# Substitutions in a helical minibinder against ribosomal protein uL14

The target was large ribosomal subunit protein uL14 from unclassified Mycoplasmatales, possibly a single domain of it.

Target sequence: MFQNESRLLVVDNSGAKELLVIRCLGGSNRKFSRIGDRVIATVKKAKPHGNTEKGEIVMALIIASKKGLCRPNSSFINFSKNCAILIRKEERRKKDKGQPFRPIGTVISVPVLREFKEWGYGEKFFEKVNDLVWI

Starting design: SDEDDEIVDELLEYFFVIIDIIVDYVARRRGLSPRRARRLRRRLQRIAFDIAEEFREDLRRRRRRQQ

Computed backbone of the complex, before any changes:
Amino acid sequence: MFQNESRLLVVDNSGAKELLVIRCLGGSNRKFSRIGDRVIATVKKAKPHGNTEKGEIVMALIIASKKGLCRPNSSFINFSKNCAILIRKEERRKKDKGQPFRPIGTVISVPVLREFKEWGYGEKFFEKVNDLVWI
Amino acid sequence: SDEDDEIVDELLEYFFVIIDIIVDYVARRRGLSPRRARRLRRRLQRIAFDIAEEFREDLRRRRRRQQ
Repeated sequence: MFQNESRLLVVDNSGAKELLVIRCLGGSNRKFSRIGDRVIATVKKAKPHGNTEKGEIVMALIIASKKGLCRPNSSFINFSKNCAILIRKEERRKKDKGQPFRPIGTVISVPVLREFKEWGYGEKFFEKVNDLVWI
Repeated sequence: SDEDDEIVDELLEYFFVIIDIIVDYVARRRGLSPRRARRLRRRLQRIAFDIAEEFREDLRRRRRRQQ
């Protein structure tokens, strides 16, 4: 679970390295967010000369956590670190389905849970991400 | 309420979309450097965030008065 002031490692090639969560999105007065949730965050560390600067406010999707998640067959998947990727919301376009968000980067350096397909982050969401690994 | 929070969160997401559109338009029309465009976007995003949070607090105050 993540709450305001949580730190997230960025695992895409967007230019950001580390984020600080300032708002958990999704309604219901969420004090906590989980894998698959969106957050508003500030960039605490960034690559030099990247498209993203320290202090910038960004939207991010949580894709991995140390707490992990439990699957229906009682198996459990967790990660060594709490990770996110930067996303942007797009204007609705003709015939667009699923979540109206897209990754900013083209490379994600960790495997992505197949649950993301069920949550609306399927092949169209990841279409520009190279060599994506599903688990 | 949970419904009020959902409305405010959705509004904030739309604010960021609108800000991206405005900044892109102004940057192209006025010839802003990438650095100036990023600065404008950051400033507008802070303003939008602050407005959304003030609206959330106002809704919470109105709920309390209904008691």

The starting design was a 67-residue minibinder with two helices, and it could not be placed on the target with confidence. All structures and binding outcomes here were computed, not measured. Each mutant was built on, and compared with, the best design so far, called the parent. Substitutions always refer to the binder.

## E6Y/V17A/R46K

Glu6 and Val17 lay in helix 1 and Arg46 in helix 2, with no assignable contacts. Relative to the parent, E6Y/V17A/R46K was predicted to bind about the same, and it was not kept. The mutant did adopt a defined position: Ala17 rested against target Lys89, Tyr6 grazed target Gly26 and Gly27, and Lys46 brushed target Ile57. Such light contacts presumably added little.

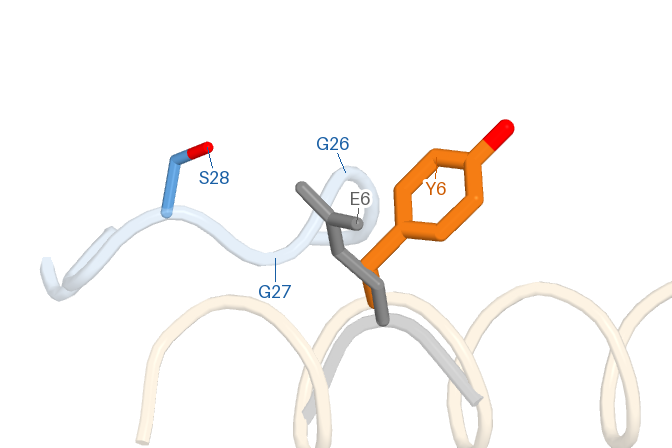
E6Y near target Gly26, Gly27 and Ser28, with the old side chain gray, the new one orange and target residues blue, as in all the close-ups. In every panel, a dashed line is a polar contact in that particular model; the text counts only contacts that most of the models share.

## D9G/R56Q

This mutant removed charges at Asp9 in helix 1 and Arg56 in helix 2, whose partners were unknown. The predicted effect on binding was negative, and the placement remained uncertain. Glycine tends to destabilize helices, but either substitution could have been responsible.

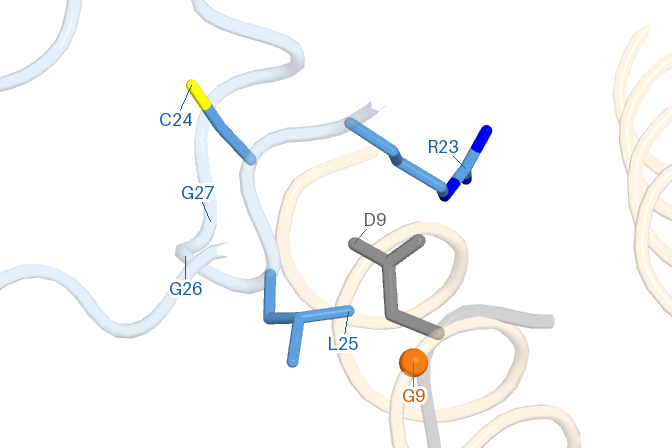
D9G beside target Arg23, Cys24, Leu25, Gly26 and Gly27.

## R39A

Arg39, in helix 2 of the still unplaced parent, was shortened to alanine. In summary, R39A was a neutral change in predicted binding and was not adopted. No reliable binding mode emerged, and the long, charged side chain appeared dispensable.

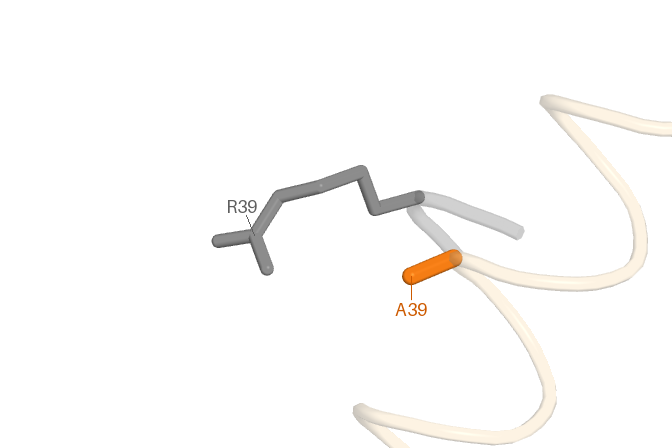
R39A, with no target residue close enough to be drawn.

## R46N/F49W/R56P

Arg46, Phe49 and Arg56 all lay in helix 2, without established partners. Relative to the parent, the mutant was expected to bind worse, and it too lacked a dependable position. Proline interrupts helical hydrogen bonding, making it a plausible cause, although the three effects could not be separated.

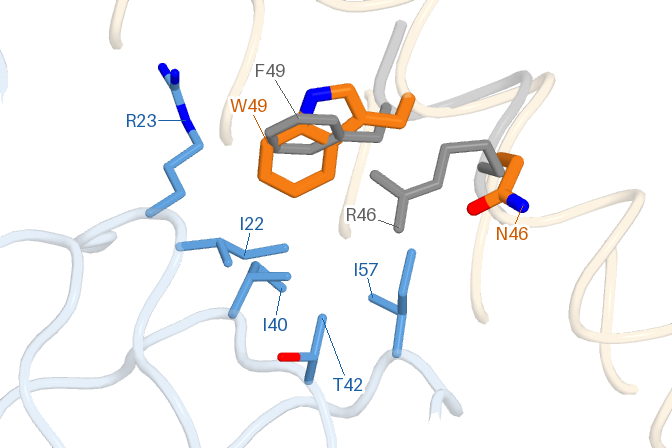
F49W and R46N with target Ile22, Arg23, Ile40, Thr42 and Ile57.

## I21A

This substitution trimmed Ile21, a helix 1 residue with no known target contact. The computed effect on binding was neutral, so the parent stayed. The complex remained too uncertain to explain the result.

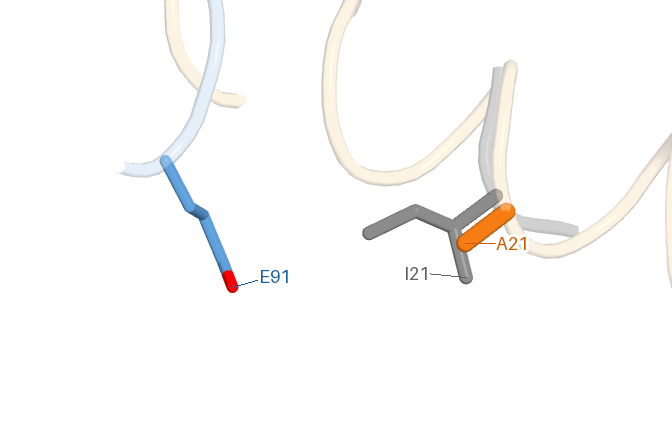
I21A near target Glu91.

## F16I/F49V

Phe16 in helix 1 and Phe49 in helix 2, neither with a defined partner, became smaller, branched residues. Taken together, F16I/F49V was a predicted setback. The mutant could not be positioned reliably, but losing two aromatic rings may have left less nonpolar surface to bury.

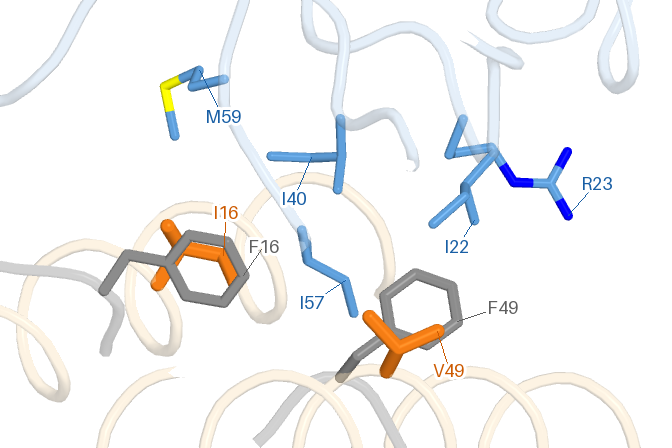
F49V and F16I with target Ile22, Arg23, Ile40, Ile57 and Met59.

## E13Y

Glu13 in helix 1, its contacts also unresolved, was exchanged for tyrosine. Relative to the parent, E13Y was predicted to bind worse. No trustworthy placement showed whether the lost charge or the added bulk mattered.

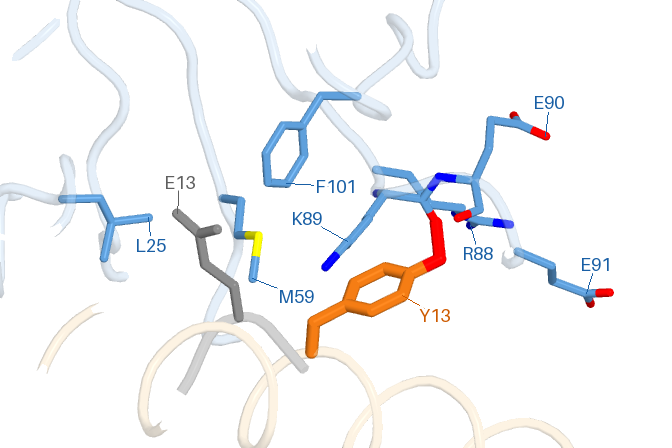
E13Y among target Leu25, Met59, Arg88, Lys89, Glu90, Glu91 and Phe101.

## E6A/V17L/A52T

Glu6 and Val17 in helix 1 were changed along with Ala52 in helix 2, all without defined contacts in the parent. The predicted effect on binding was positive, and this mutant became the parent.

The binder now had a defined position. Leu17 lay against target Lys89, Glu90 and Glu91, where a strand runs into a loop. Ala6 only skimmed target Gly27, and Thr52 had no consistent partner. Leucine suits a helix better than valine and can reach the aliphatic stems of charged residues, whereas alanine at this position had reached only Lys89. Leu17 was therefore a plausible contributor, though it was not tested alone.

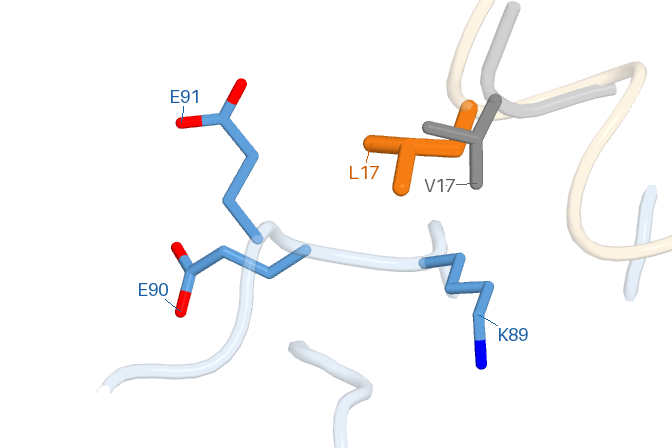
V17L beside target Lys89, Glu90 and Glu91.

## D9T

In the new parent, Asp9 formed a salt bridge with target Arg23, touched target Leu25 and hydrogen-bonded to the backbone of target Gly26 and Gly27. In summary, D9T was a setback for predicted binding. The binder lost its defined position. Like the earlier glycine, threonine lacks a carboxylate, which probably served to accept hydrogen bonds from this loop beside a positive charge.

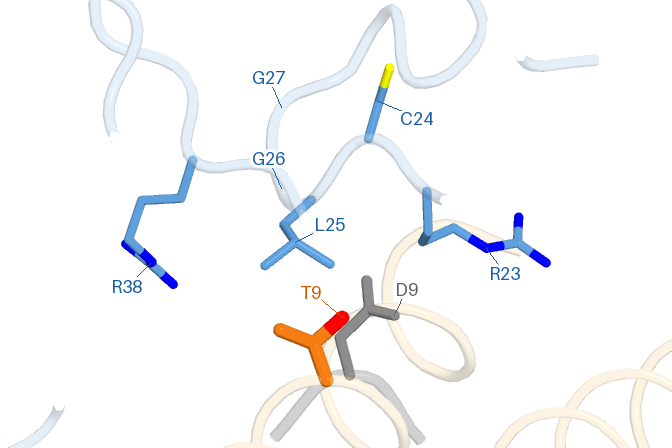
D9T with target Arg23, Cys24, Leu25, Gly26, Gly27 and Arg38.

## E13D/R38N

Binder Glu13 lay against target Leu25, Met59 and Phe101 and formed a salt bridge with target Arg38. The binder's own Arg38, in helix 2, just reached target Asn51. Relative to the parent, E13D/R38N was expected to bind worse.

Asp13 kept the salt bridge and Phe101 and picked up target Lys89, but lost Leu25 and Met59. Binder Asn38 hydrogen-bonded to the backbone of target Asn51, and binder Phe49 gained contact with target Arg23. Glutamate's extra methylene may have allowed better nonpolar packing, although the paired substitution left the cause open.

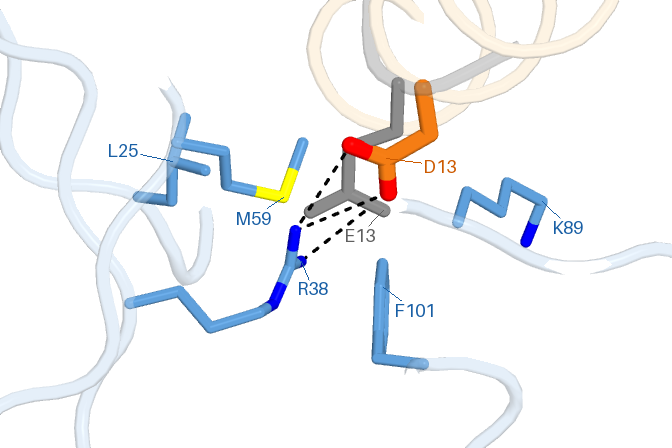
E13D with target Leu25, Arg38, Met59, Lys89 and Phe101.

## Q45V

Gln45, in helix 2, made only glancing contact with target Glu56 and Ile57. The predicted effect of Q45V on binding was strongly positive, and the mutant became the parent.

Val45 settled against target Ile57. Binder Phe16 gave up that residue and instead met target Ile40, Val58 and Met59. Replacing a flexible polar amide with a compact hydrocarbon probably covered the isoleucine better and improved the fit across this nonpolar strand surface.

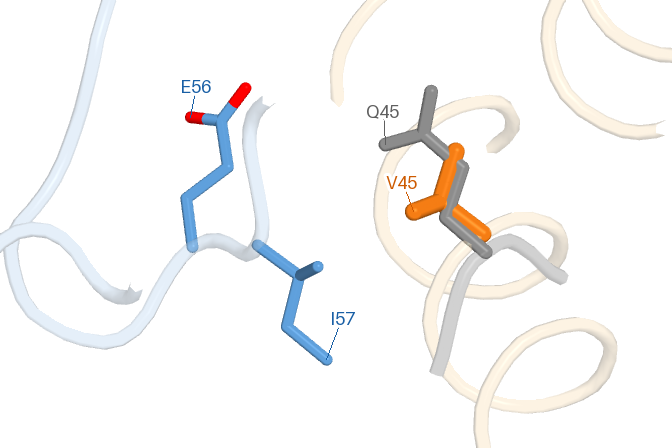
Q45V beside target Glu56 and Ile57.

## R56T

Binder Arg56 lay against target Arg23, bringing two positive charges together. In summary, R56T was a predicted setback. Thr56 made no lasting target contact, and two interactions disappeared elsewhere: the salt bridge from binder Asp5 to target Arg23, and the hydrogen bond from binder Arg38 to target Asn51. Arginine's packing may have outweighed the repulsion, or threonine may have suited the helix less well.

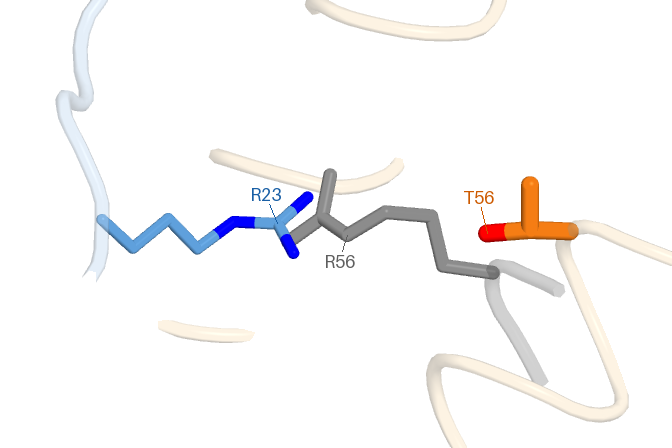
R56T near target Arg23.

## L17N/R56Y

Binder Leu17 covered target Lys89, Glu90 and Glu91, while binder Arg56 leaned on target Arg23. Relative to the parent, L17N/R56Y was predicted to bind far worse, and the complex was no longer well defined. Short, polar asparagine would be a poor replacement for leucine's packing, but changing Arg56 had already been costly alone, so both may have contributed.

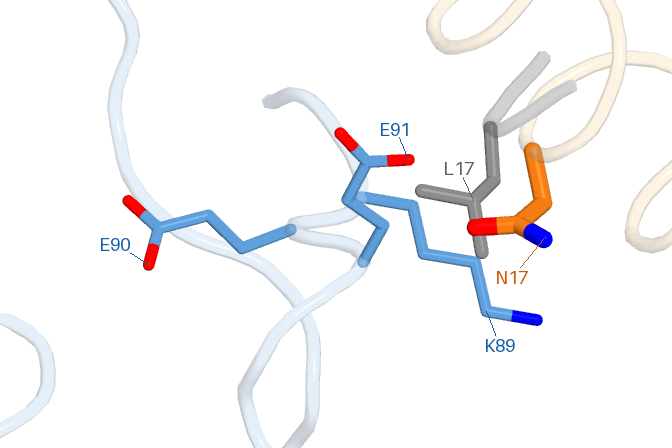
L17N beside target Lys89, Glu90 and Glu91.

## L12T/F15L

In helix 1, Leu12 rested on target Ile40, while Phe15 had no persistent target contact. The computed effect of L12T/F15L on binding was positive, and it became the parent.

Thr12 only brushed target Ile40, and Leu15 remained without a partner, so the local contacts did not explain the gain. Elsewhere, binder Phe16 traded target Val58 for Ile57, and binder Ile21 reached target Glu91. Binder Glu53 formed a salt bridge with target Arg23, while binder Asp5 and Asp9 lost theirs. The smaller side chains may have let the helices settle differently, but neither could be credited individually.

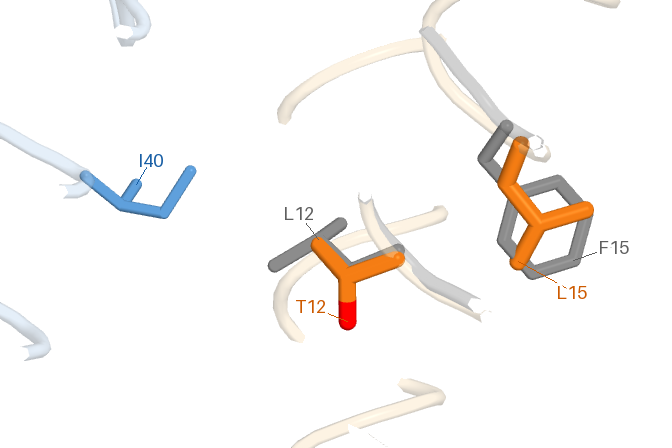
L12T and F15L with target Ile40.

## E13R/R38M

Binder Glu13 still paired with target Arg38 amid target Leu25, Met59 and Phe101. Binder Arg38 touched and hydrogen-bonded to target Asn51. Taken together, E13R/R38M was a large predicted setback, and no reliable placement survived. The charge reversal probably turned a salt bridge into repulsion, although methionine also removed the group that had bonded to Asn51.

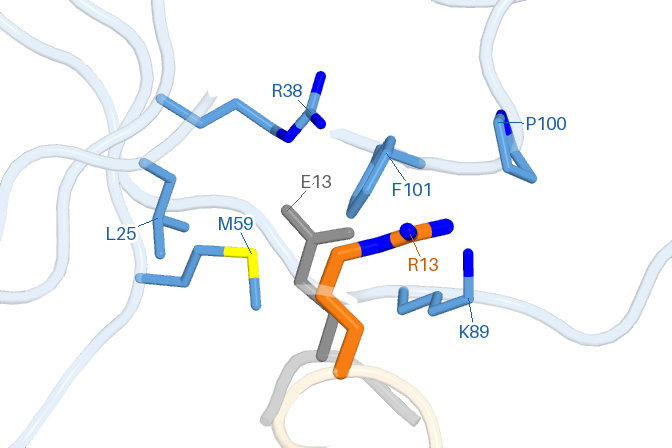
E13R, laid onto the parent's pose, with target Leu25, Arg38, Met59, Lys89, Pro100 and Phe101.

## D2Y/R38T

Asp2, at the start of helix 1, touched target Ser28, and binder Arg38 held its hydrogen bond to target Asn51. Relative to the parent, D2Y/R38T was expected to bind about the same, and it was not kept.

Tyr2 reached target Ser28 and Asn29, while Thr38 had no stable partner. Either these loop contacts mattered little or the changes offset each other. Tolerance of threonine here suggested that position 13 lay behind the two earlier losses involving binder Arg38.

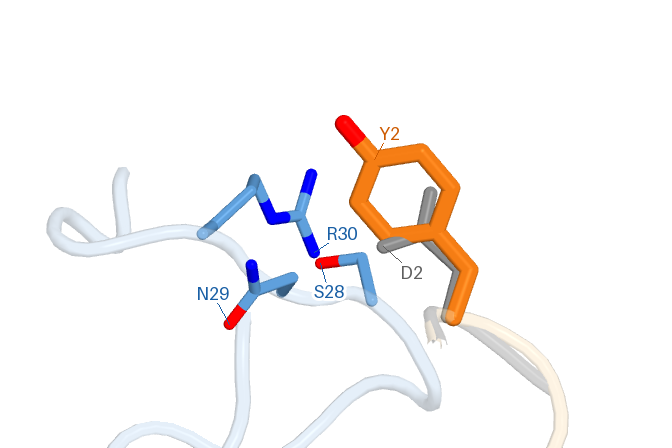
D2Y near target Ser28, Asn29 and Arg30.

## F16M/R42A

Binder Phe16 sat against target Ile40 and Ile57. Arg42, in helix 2, formed a salt bridge with target Glu53 and touched target Glu56. The predicted effect of F16M/R42A on binding was negative.

Met16 contacted target Val58 and Met59 instead. Ala42 retained Glu56 but could not form the salt bridge, and binder Arg38 lost its hydrogen bond to target Asn51. Both the altered packing and the missing charge pair were plausible causes.

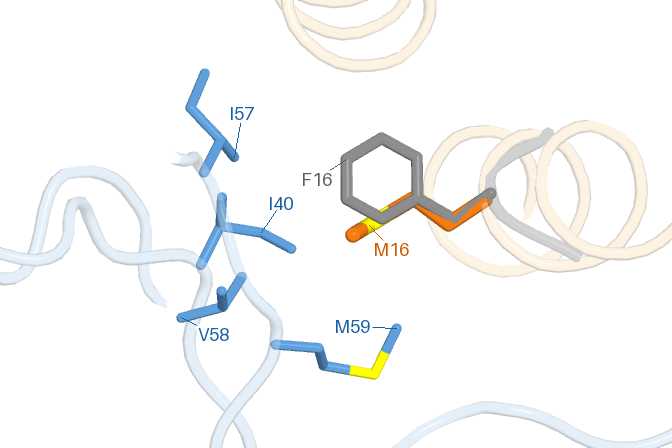
F16M with target Ile40, Ile57, Val58 and Met59.

## F16A

Here Phe16 alone was replaced, removing the ring that spanned target Ile40 and Ile57. In summary, F16A was a large setback for predicted binding. The binder could no longer be placed with confidence, probably because a methyl group left the nonpolar patch uncovered. This agreed with the losses in the mutants carrying isoleucine or methionine here.

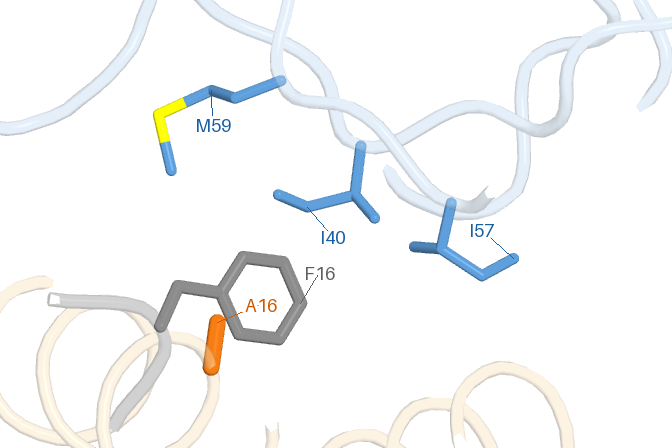
F16A with target Ile40, Ile57 and Met59.

## The final design

The best design was the L12T/F15L mutant, which also carried E6A/V17L/A52T and Q45V. It had a confidently modelled interface and was predicted to bind far better than the starting design.

Final sequence: SDEDDAIVDELTEYLFLIIDIIVDYVARRRGLSPRRARRLRRRLVRIAFDITEEFREDLRRRRRRQQ

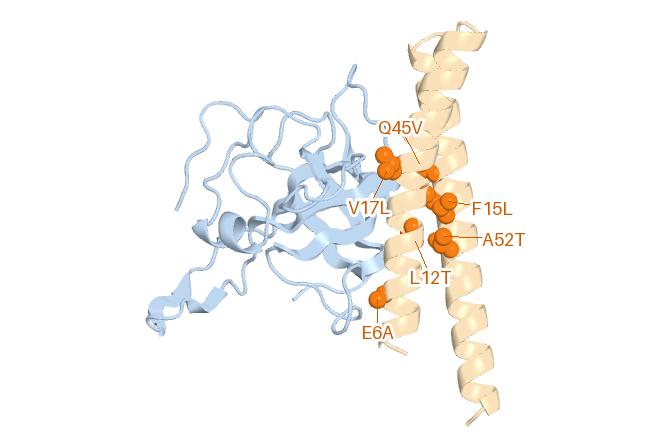
The whole final complex, with the target pale blue, the binder pale orange and side chains that differ from the start as orange spheres.

## What the target wants from a binder

The predictions favored nonpolar coverage of the target strands bearing Ile22, Ile40 and Ile57. Binder Phe16 and a compact Val45 had the clearest support, and Phe49 also lay on this patch. Leu17 covered target Lys89 to Glu91, flanked by binder Tyr14 and Ile21, although its contribution was never isolated.

Around this core, the models favored specific polar partners. Binder Asp9 bonded to the backbone of target Gly26, and binder Glu13 had the length both to pair with target Arg38 and to touch nearby nonpolar residues. In helix 2, Arg41, Arg42 and Glu53 formed salt bridges with target Glu56, Glu53 and Arg23, respectively, though none was tested alone.

The predictions argued against shrinking Phe16, removing the acid at position 9 or 13, or leaving glutamine at position 45. They also favored keeping binder Arg56 despite the like charge of target Arg23, since every mutant that replaced it was predicted to bind worse.